Target, the TRUD domain of tRNA pseudouridine synthase D from Pseudomonas syringae pv. syringae: GIPNYFGAQRFGYQGGNLGEARDYAARKALPEQRAVRSRLLSTARSYLFNRVLAARVADGSWQKAQVGDLLAFTDSRSFFPAGVDECSDPRLAILDLHPTGPQWGEGPSPAGGATAALENTVADDESVLRDWLVRAGMEHERRILRL

Starting design, a helical minibinder of 88 residues: HFSSEELFERYRREFDEQGGEARRILEEGDAGGLIRSIRRLRALHGRVEARARDDDDDDGDLRRLAQAIFDFLRQLIRAFTRLLRAQS

Predicted starting complex, target first:
């Protein structure tokens, strides 16, 4: 499989979109124009997802479900927790079912165990962006880790 | 032209038919058939969930139906996992 990173264009020329998002987040402000607001919020969510995915690639946990993971079908907005049964059967990919990473928004992550610990570590390291996304009223979503 | 009540009943009937088929396929131990059933129910869930979000769902019926389909999908996925382990 292939790790499902957001590509460089999501972040603008030389990361300009991310820099702009950080500026708004630091001021606890939102752009007035809806198109700009949507783009910068998406940039911040994509960045945090890529951070989580990078950590899971580094520790080798990105392709196989682990207890505490949230699983989703490739094009579904719905997700559910991985139990012991799901983690013990590597053939879940036959159902197009994959472990996910966060696109941060309101509410706590429903992930558990090692998944929650890793996601919380990334979010705490980027707490200004995380808090900005929550304050903006973004809905918590999931993105599959592998293609 | 279609009321939200008519749409709900069409989706509900489709869920009843697909759910019944999935249960029969599971009883037969047909893992390949169950994969197809899960994919069809996933597609139905997606359509119902999308319509529930479009403000067509005055009474919350479509939202409740989407949840019921999702809950059934979770049960089928667990059953599929057990079926594969029993046959391997």
């Amino acid at each position: 499989g292939i790790p499902n990173y957001f590509g460089a264009q999501r972040f603008g020329y030389q990361g300009g979109n991310l820099g702009e998002a950080r500026d708004y987040a630091a001021r606890k402000a939102l752009p007035e124009q809806r198109a700009v607001r949507s783009r910068l919020l998406s940039t911040a969510r994509s960045y945090l997802f890529n951070r989580v995915l990078a950590a899971r690639v580094a520790d080798g946990s990105w392709q196989k479900a682990q207890v505490g993971d949230l699983l989703a079908f490739t094009d579904s907005r719905s997700f559910f927790p991985a139990g012991v049964d799901e983690c013990s059967d590597p053939r879940l990919a036959i159902l197009d079912l994959h472990p996910t990473g966060p696109q941060w928004g309101e509410g706590p992550s429903p992930a558990g165990g090692a998944t929650a610990a890793l996601e919380n570590t990334v979010a705490d390291d980027e707490s200004v962006l995380r808090d900005w996304l929550v304050r903006a009223g973004m809905e918590h979503e999931r993105r599959i880790l592998r293609l | 032209h279609f009321s939200s009540e008519e749409l709900f009943e069409r989706y509900r009937r489709e869920f009843d038919e697909q759910g019944g088929e999935a249960r029969r396929i599971l009883e037969e131990g047909d893992a390949g058939g169950l994969i197809r059933s899960i994919r069809r129910l996933r597609a139905l869930h997606g359509r119902v969930e999308a319509r529930a979000r479009d403000d067509d769902d005055d009474d919350g019926d479509l939202r409740r139906l989407a949840q019921a389909i999702f809950d059934f999908l979770r049960q089928l996925i667990r059953a599929f996992t057990r079926l594969l382990r029993a046959q391997s």

The target site combines hydrophobic residues (Phe73, Phe80, Leu92, Ile94, Leu95, Leu97) with acidic ones (Asp85, Glu86, Asp89, Asp96) and a loop carrying Arg77 and Ser78. The starting design has no reliably predicted placement on the target. All structures and changes in binding described here are predictions, not measurements.

## Round 1

What does Arg53Glu, a charge reversal in binder helix 2, do?

Result: The score hardly moves. Neither version docks convincingly, and the starting design remains the current lead.

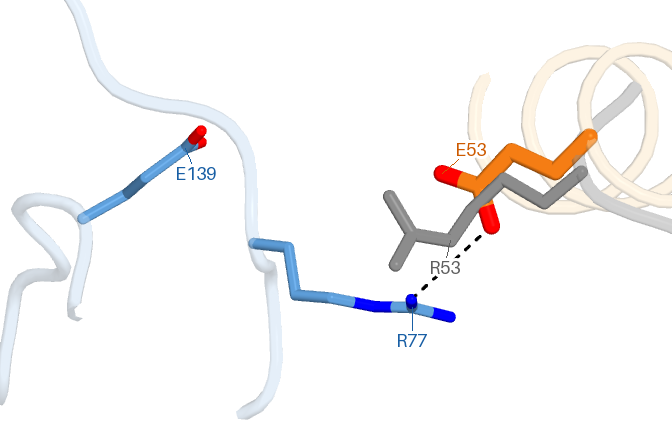
Arg53Glu, with the old side chain gray, the new one orange, and target Arg77 and Glu139 blue. Dashes in these pictures mark polar contacts in a single prediction; the text counts only contacts that most of the models share.

## Round 2

Does shortening a helix 2 side chain, Ile38Val, matter?

Result: It is computed to be neutral. Removing a methyl group leaves the placement uncertain, and Ile38 stays.

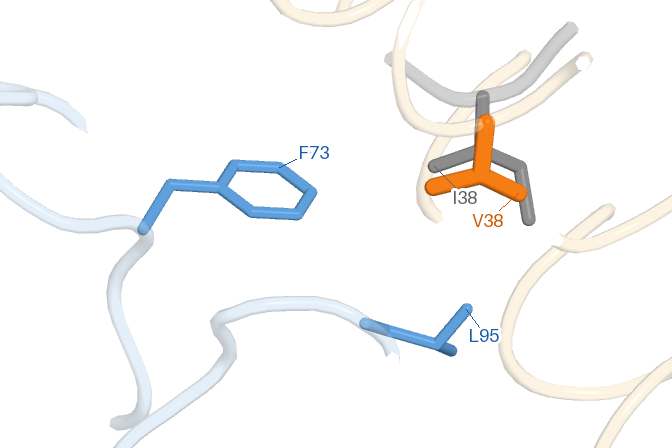
Ile38Val beside target Phe73 and Leu95.

## Round 3

How does another helix 2 charge reversal, Arg42Glu, fare?

Result: It is inferior by the score and is dropped. There are no dependable contacts to explain why.

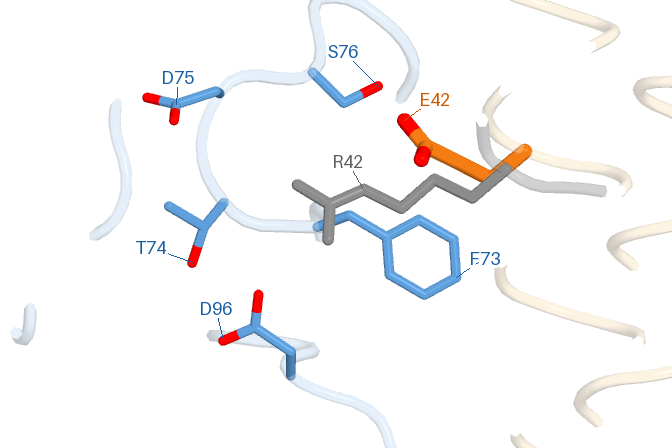
Arg42Glu with target Phe73, Asp75 and Asp96.

## Round 4

What if helix 3 loses two arginines through Arg63Glu/Arg74Gln?

Result: The pair is computed to be unfavorable. The binder is still unplaced, and neither edit can be singled out.

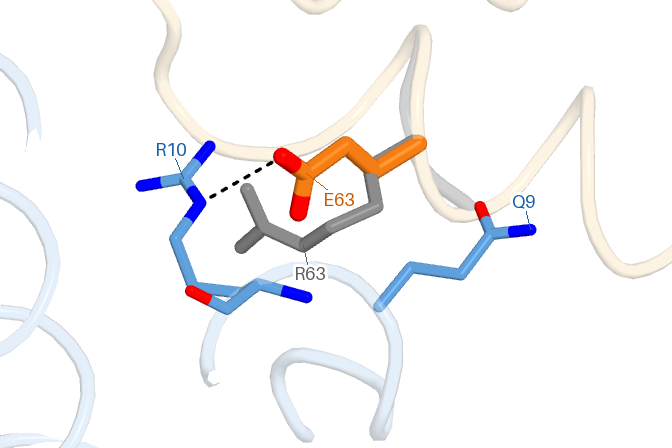
Arg63Glu near target Gln9 and Arg10, with the old binder overlaid on the new pose.

## Round 5

What comes of His45Leu/Ile77Val, in helices 2 and 3?

Result: The design scores about level with the current lead. No clear binding mode emerges, and neither edit is kept.

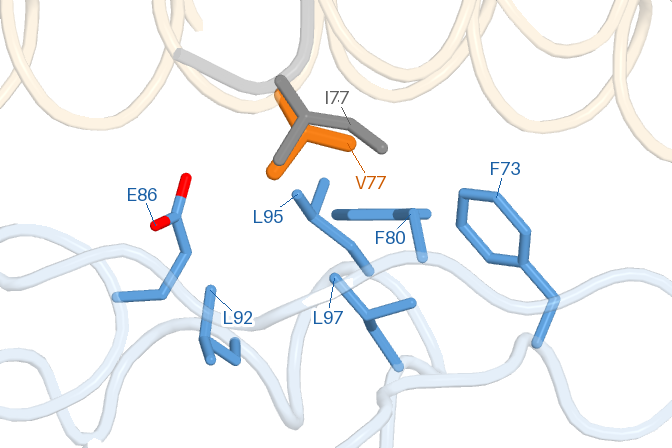
Ile77Val among target Glu86, Leu95 and Leu97.

## Round 6

Does His45Leu behave differently alone?

Result: Again the score is essentially unchanged. A more hydrophobic side chain here does not settle the docking.

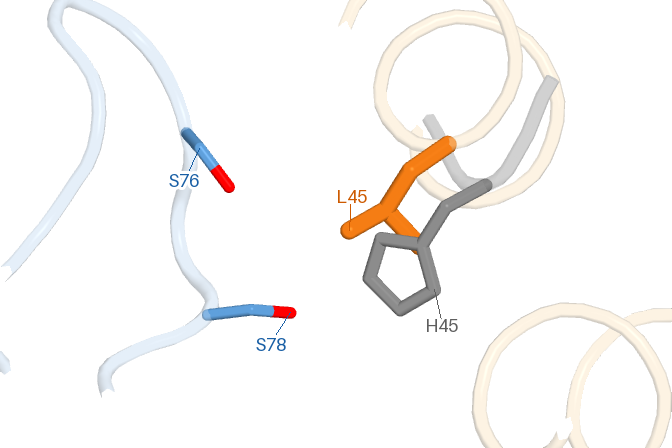
His45Leu near target Ser76 and Ser78.

## Round 7

What happens when Phe70Leu removes an aromatic ring from helix 3?

Result: The edit is computed to be favorable and gives a new current lead. The binder now takes a definite position, with its Leu70 against target Phe80. The smaller side chain may fit where the rigid ring could not, while still burying hydrophobic surface.

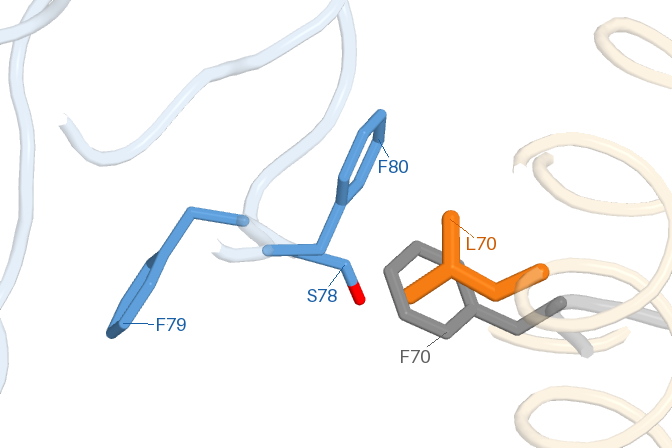
Phe70Leu with target Ser78, Phe79 and Phe80.

## Round 8

How do two hydrophobic replacements, Arg42Leu/Arg74Met, compare?

Result: They are inferior by the score. Binder Arg42 lay against target Phe73 and formed a salt bridge with Asp96; leucine touches target Phe73 and Ser76 but cannot pair with a charge. Binder Met74 still meets target Phe80, exchanging Pro81 for Glu86. The lost bridge is a plausible cause, though the edits are not separated.

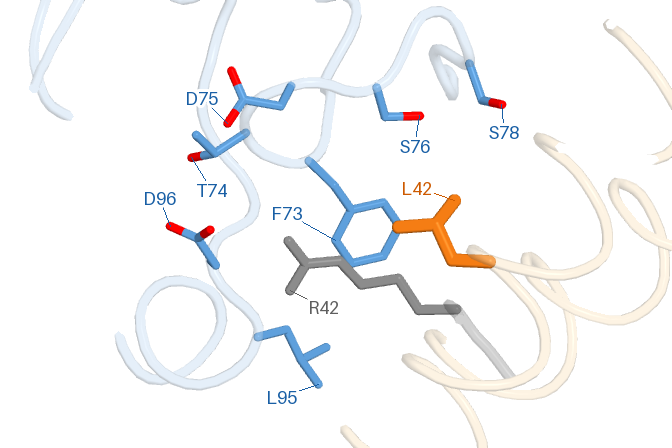
Arg42Leu with target Phe73, Ser76 and Asp96.

## Round 9

What do two valines in helix 3, Ile77Val/Thr81Val, do?

Result: The design is far superior by the score, and both edits carry forward. Binder Val77 keeps isoleucine's contacts with target Glu86, Leu95 and Leu97. Binder Thr81 only grazed target Asp85, Asp89 and Leu92, whereas valine rests against both aspartates. Replacing a hydroxyl with a methyl may improve packing, and trimming position 77 may let the helix settle, but the credit belongs to the pair.

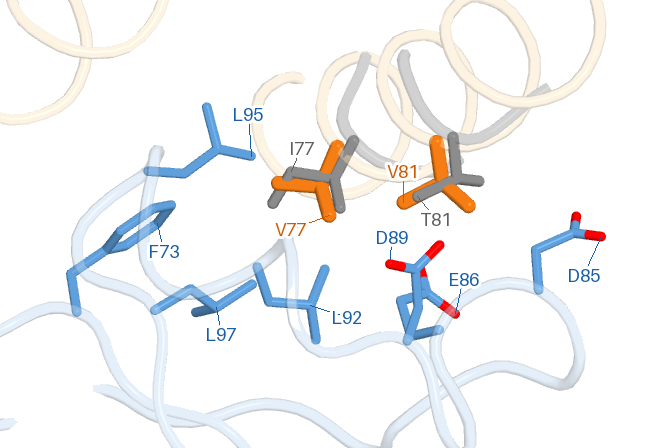
Ile77Val/Thr81Val with target Asp85, Glu86, Asp89, Leu95 and Leu97.

## Round 10

And if position 81 grows, with Val81Ile?

Result: This is computed to be favorable and becomes the current lead. Isoleucine retains target Asp85 and Asp89 and also reaches Arg91 and Leu92. Its extra carbon probably fills space beside the leucine and the arginine's nonpolar stem.

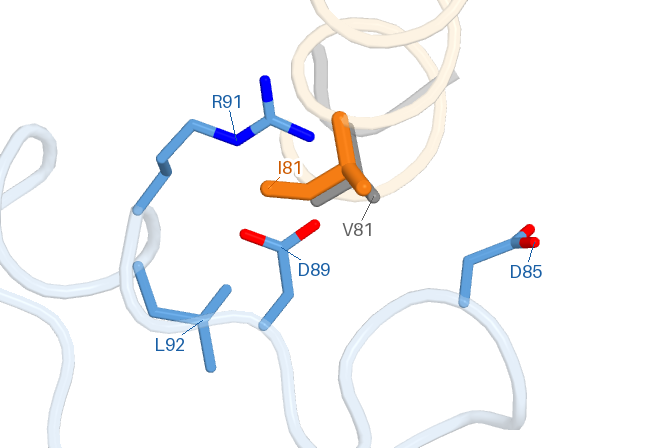
Val81Ile among target Asp85, Asp89, Arg91 and Leu92.

## Round 11

What follows from Leu73Tyr/Phe80Leu in binder helix 3?

Result: The pair is computed to be strongly unfavorable. Binder Leu73 had touched target Phe73, and binder Phe80 target Leu95; now the complex cannot be modelled with confidence. These hydrophobic contacts may depend closely on shape, though either edit could be responsible.

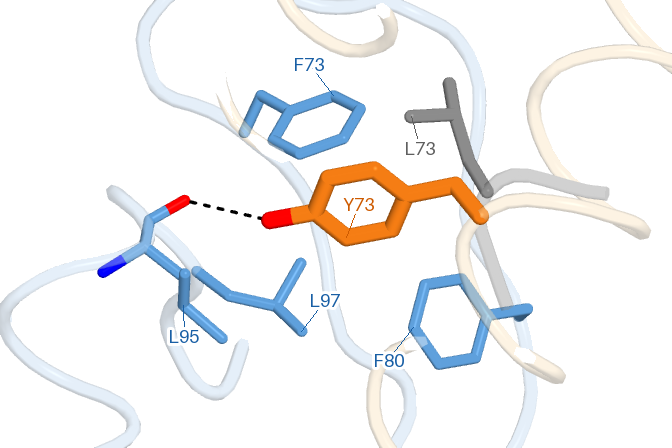
Leu73Tyr with target Phe73, Phe80, Leu95 and Leu97.

## Round 12

How does the binder respond to Arg42Tyr/Phe80Ile?

Result: It is far inferior by the score. Its defined placement disappears. Tyrosine cannot reproduce the salt bridge to target Asp96, and isoleucine may cover target Leu95 less well than a ring, but their shares are unknown.

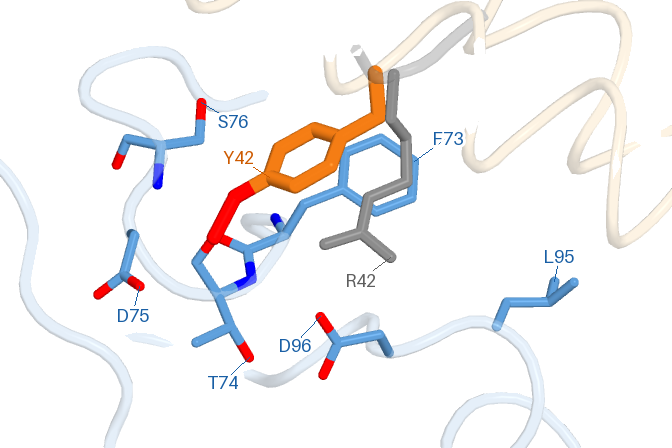
Arg42Tyr with target Phe73, Leu95 and Asp96.

## Round 13

Does Ile25Ala, in helix 1, make a difference?

Result: Scarcely any is computed, so Ile25 stays. Neither side chain makes a lasting contact with the target, which likely explains the tolerance despite some packing shifts elsewhere.

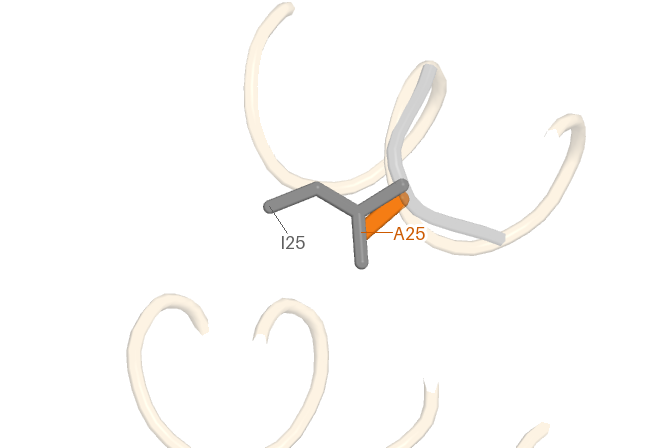
Ile25Ala, with no target residue near enough to draw.

## Round 14

What about Arg42Lys, which keeps the positive charge?

Result: By the score, it is far inferior. Lysine preserves the contact with target Phe73 and the bridge to Asp96, but no longer packs against Asp96, and its hydrogen bond goes to the backbone of target Thr74 instead of Leu95. Helix 3 also loses contacts with target Asp85 and Glu86. Charge alone seems insufficient: arginine's reach and flat, hydrogen-bonding tip may help seat the binder.

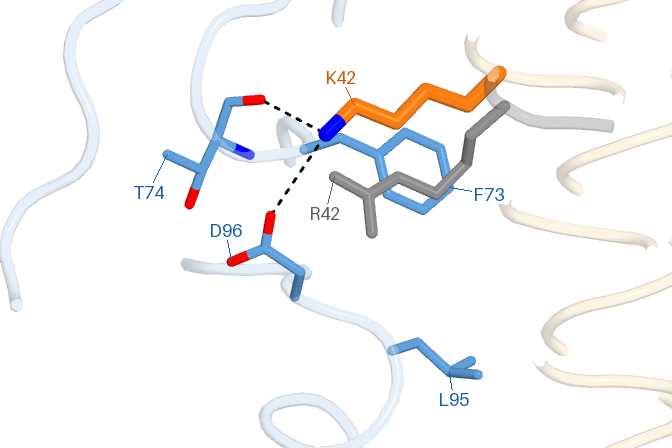
Arg42Lys with target Phe73, Thr74, Leu95 and Asp96.

## Round 15

How does Arg85Tyr, near the end of helix 3, fare?

Result: It is computed to be highly unfavorable. Binder Arg85 formed salt bridges with target Asp85 and Asp89 and hydrogen-bonded to the Asp85 backbone. Tyrosine merely brushes target Arg91. Losing those bonds apparently outweighs any relief of repulsion from that nearby arginine.

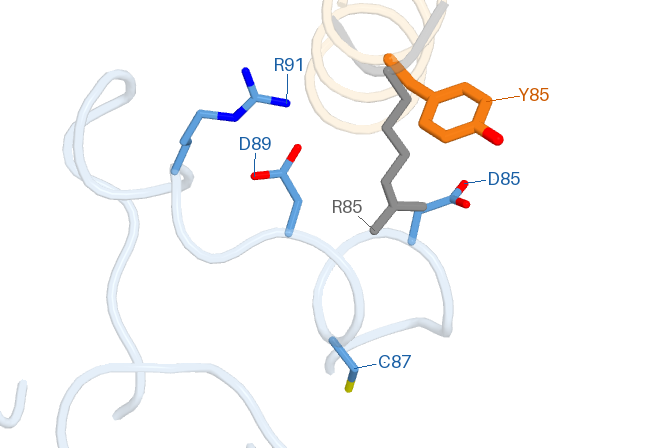
Arg85Tyr with target Asp85, Asp89 and Arg91.

## Round 16

What does Arg74Gln do by itself?

Result: The design is slightly inferior by the score. Glutamine stays against target Phe80 and adds a hydrogen bond to the Pro81 backbone. Other contacts are both gained and lost, leaving no clear explanation for the small decline.

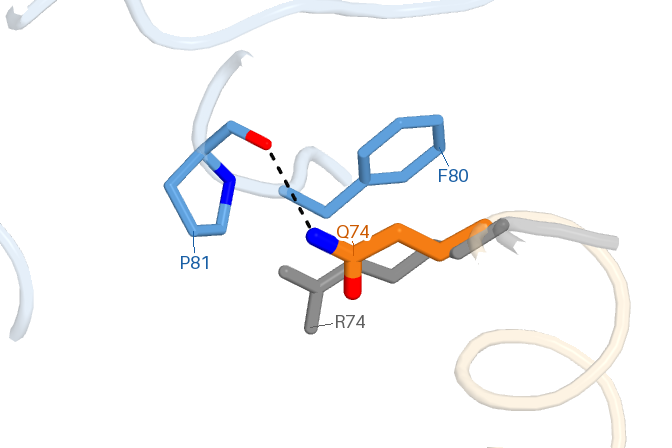
Arg74Gln beside target Phe80 and Pro81.

## Round 17

Where does Glu49Gln/Val77Ile leave the design?

Result: The computed effect is sharply unfavorable. Binder Glu49 had hydrogen-bonded to target Ser78, and Val77 had nestled against target Glu86, Leu95 and Leu97; now the docking is uncertain. Isoleucine at 77 allowed a defined complex in round 7, so its bulk cannot simply be assumed to be the cause.

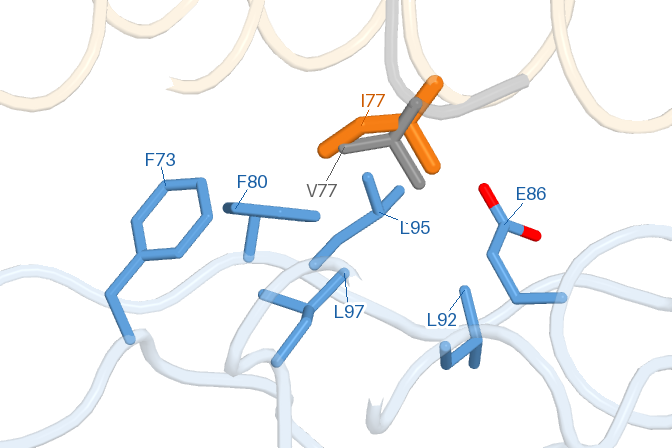
Val77Ile among target Glu86, Leu95 and Leu97.

## Round 18

What is the effect of Arg78Lys in helix 3?

Result: It roughly ties with the current lead, which is retained. Arginine leaned on target Asp85, while lysine only skims Glu86, suggesting that the original contact contributes little.

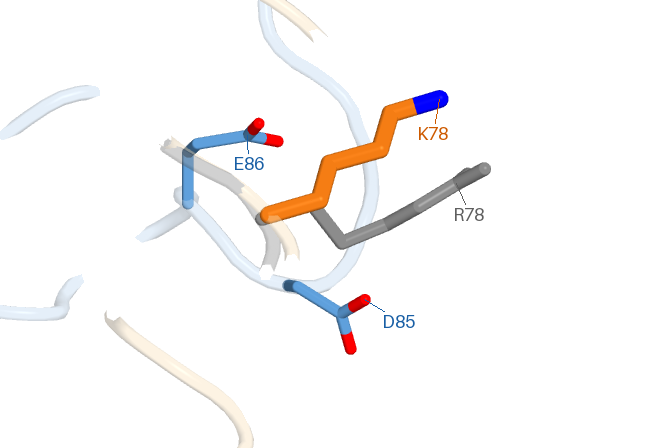
Arg78Lys near target Asp85 and Glu86.

## What the target wants

The best design comes from round 10. It carries Phe70Leu/Ile77Val/Thr81Ile, is far superior to the start by the score, and has a confidently predicted interface.

Final sequence: HFSSEELFERYRREFDEQGGEARRILEEGDAGGLIRSIRRLRALHGRVEARARDDDDDDGDLRRLAQAILDFLRQLVRAFIRLLRAQS

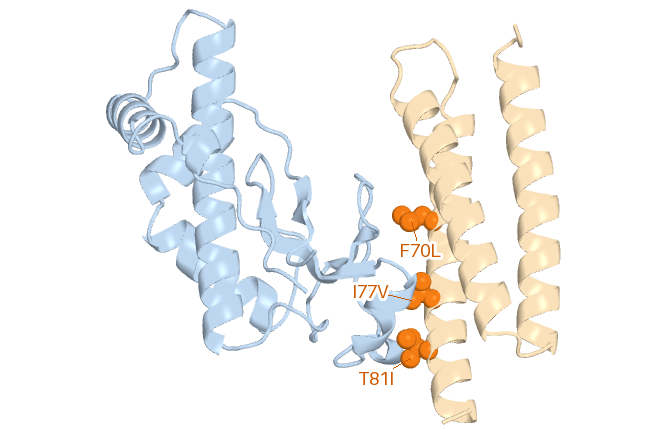
The final complex, with the target pale blue, the binder pale orange and side chains that differ from the start as orange spheres.

The predictions favor binder helices 2 and 3 presenting carefully sized hydrophobic side chains. Leucine at 70 meets target Phe80, and isoleucine at 81 reaches target Arg91 and Leu92. Valine at 77 sits against target Leu95 and Leu97, though it was never tested alone. Binder Ile38, Leu73 and Phe80 add cover over target Phe73 and Leu95.

Around this patch, the predictions favor arginine at 42, pairing with target Asp96, and at 85, pairing with target Asp85 and Asp89. Arginine is mildly preferred to glutamine at 74, while 78 accepts lysine and 25 accepts alanine.

They argue against phenylalanine at binder position 70, tyrosine at 85, and replacing Arg42, even with lysine. Binder Glu49, Leu73 and Phe80 also look safest left alone, although that evidence comes only from paired edits.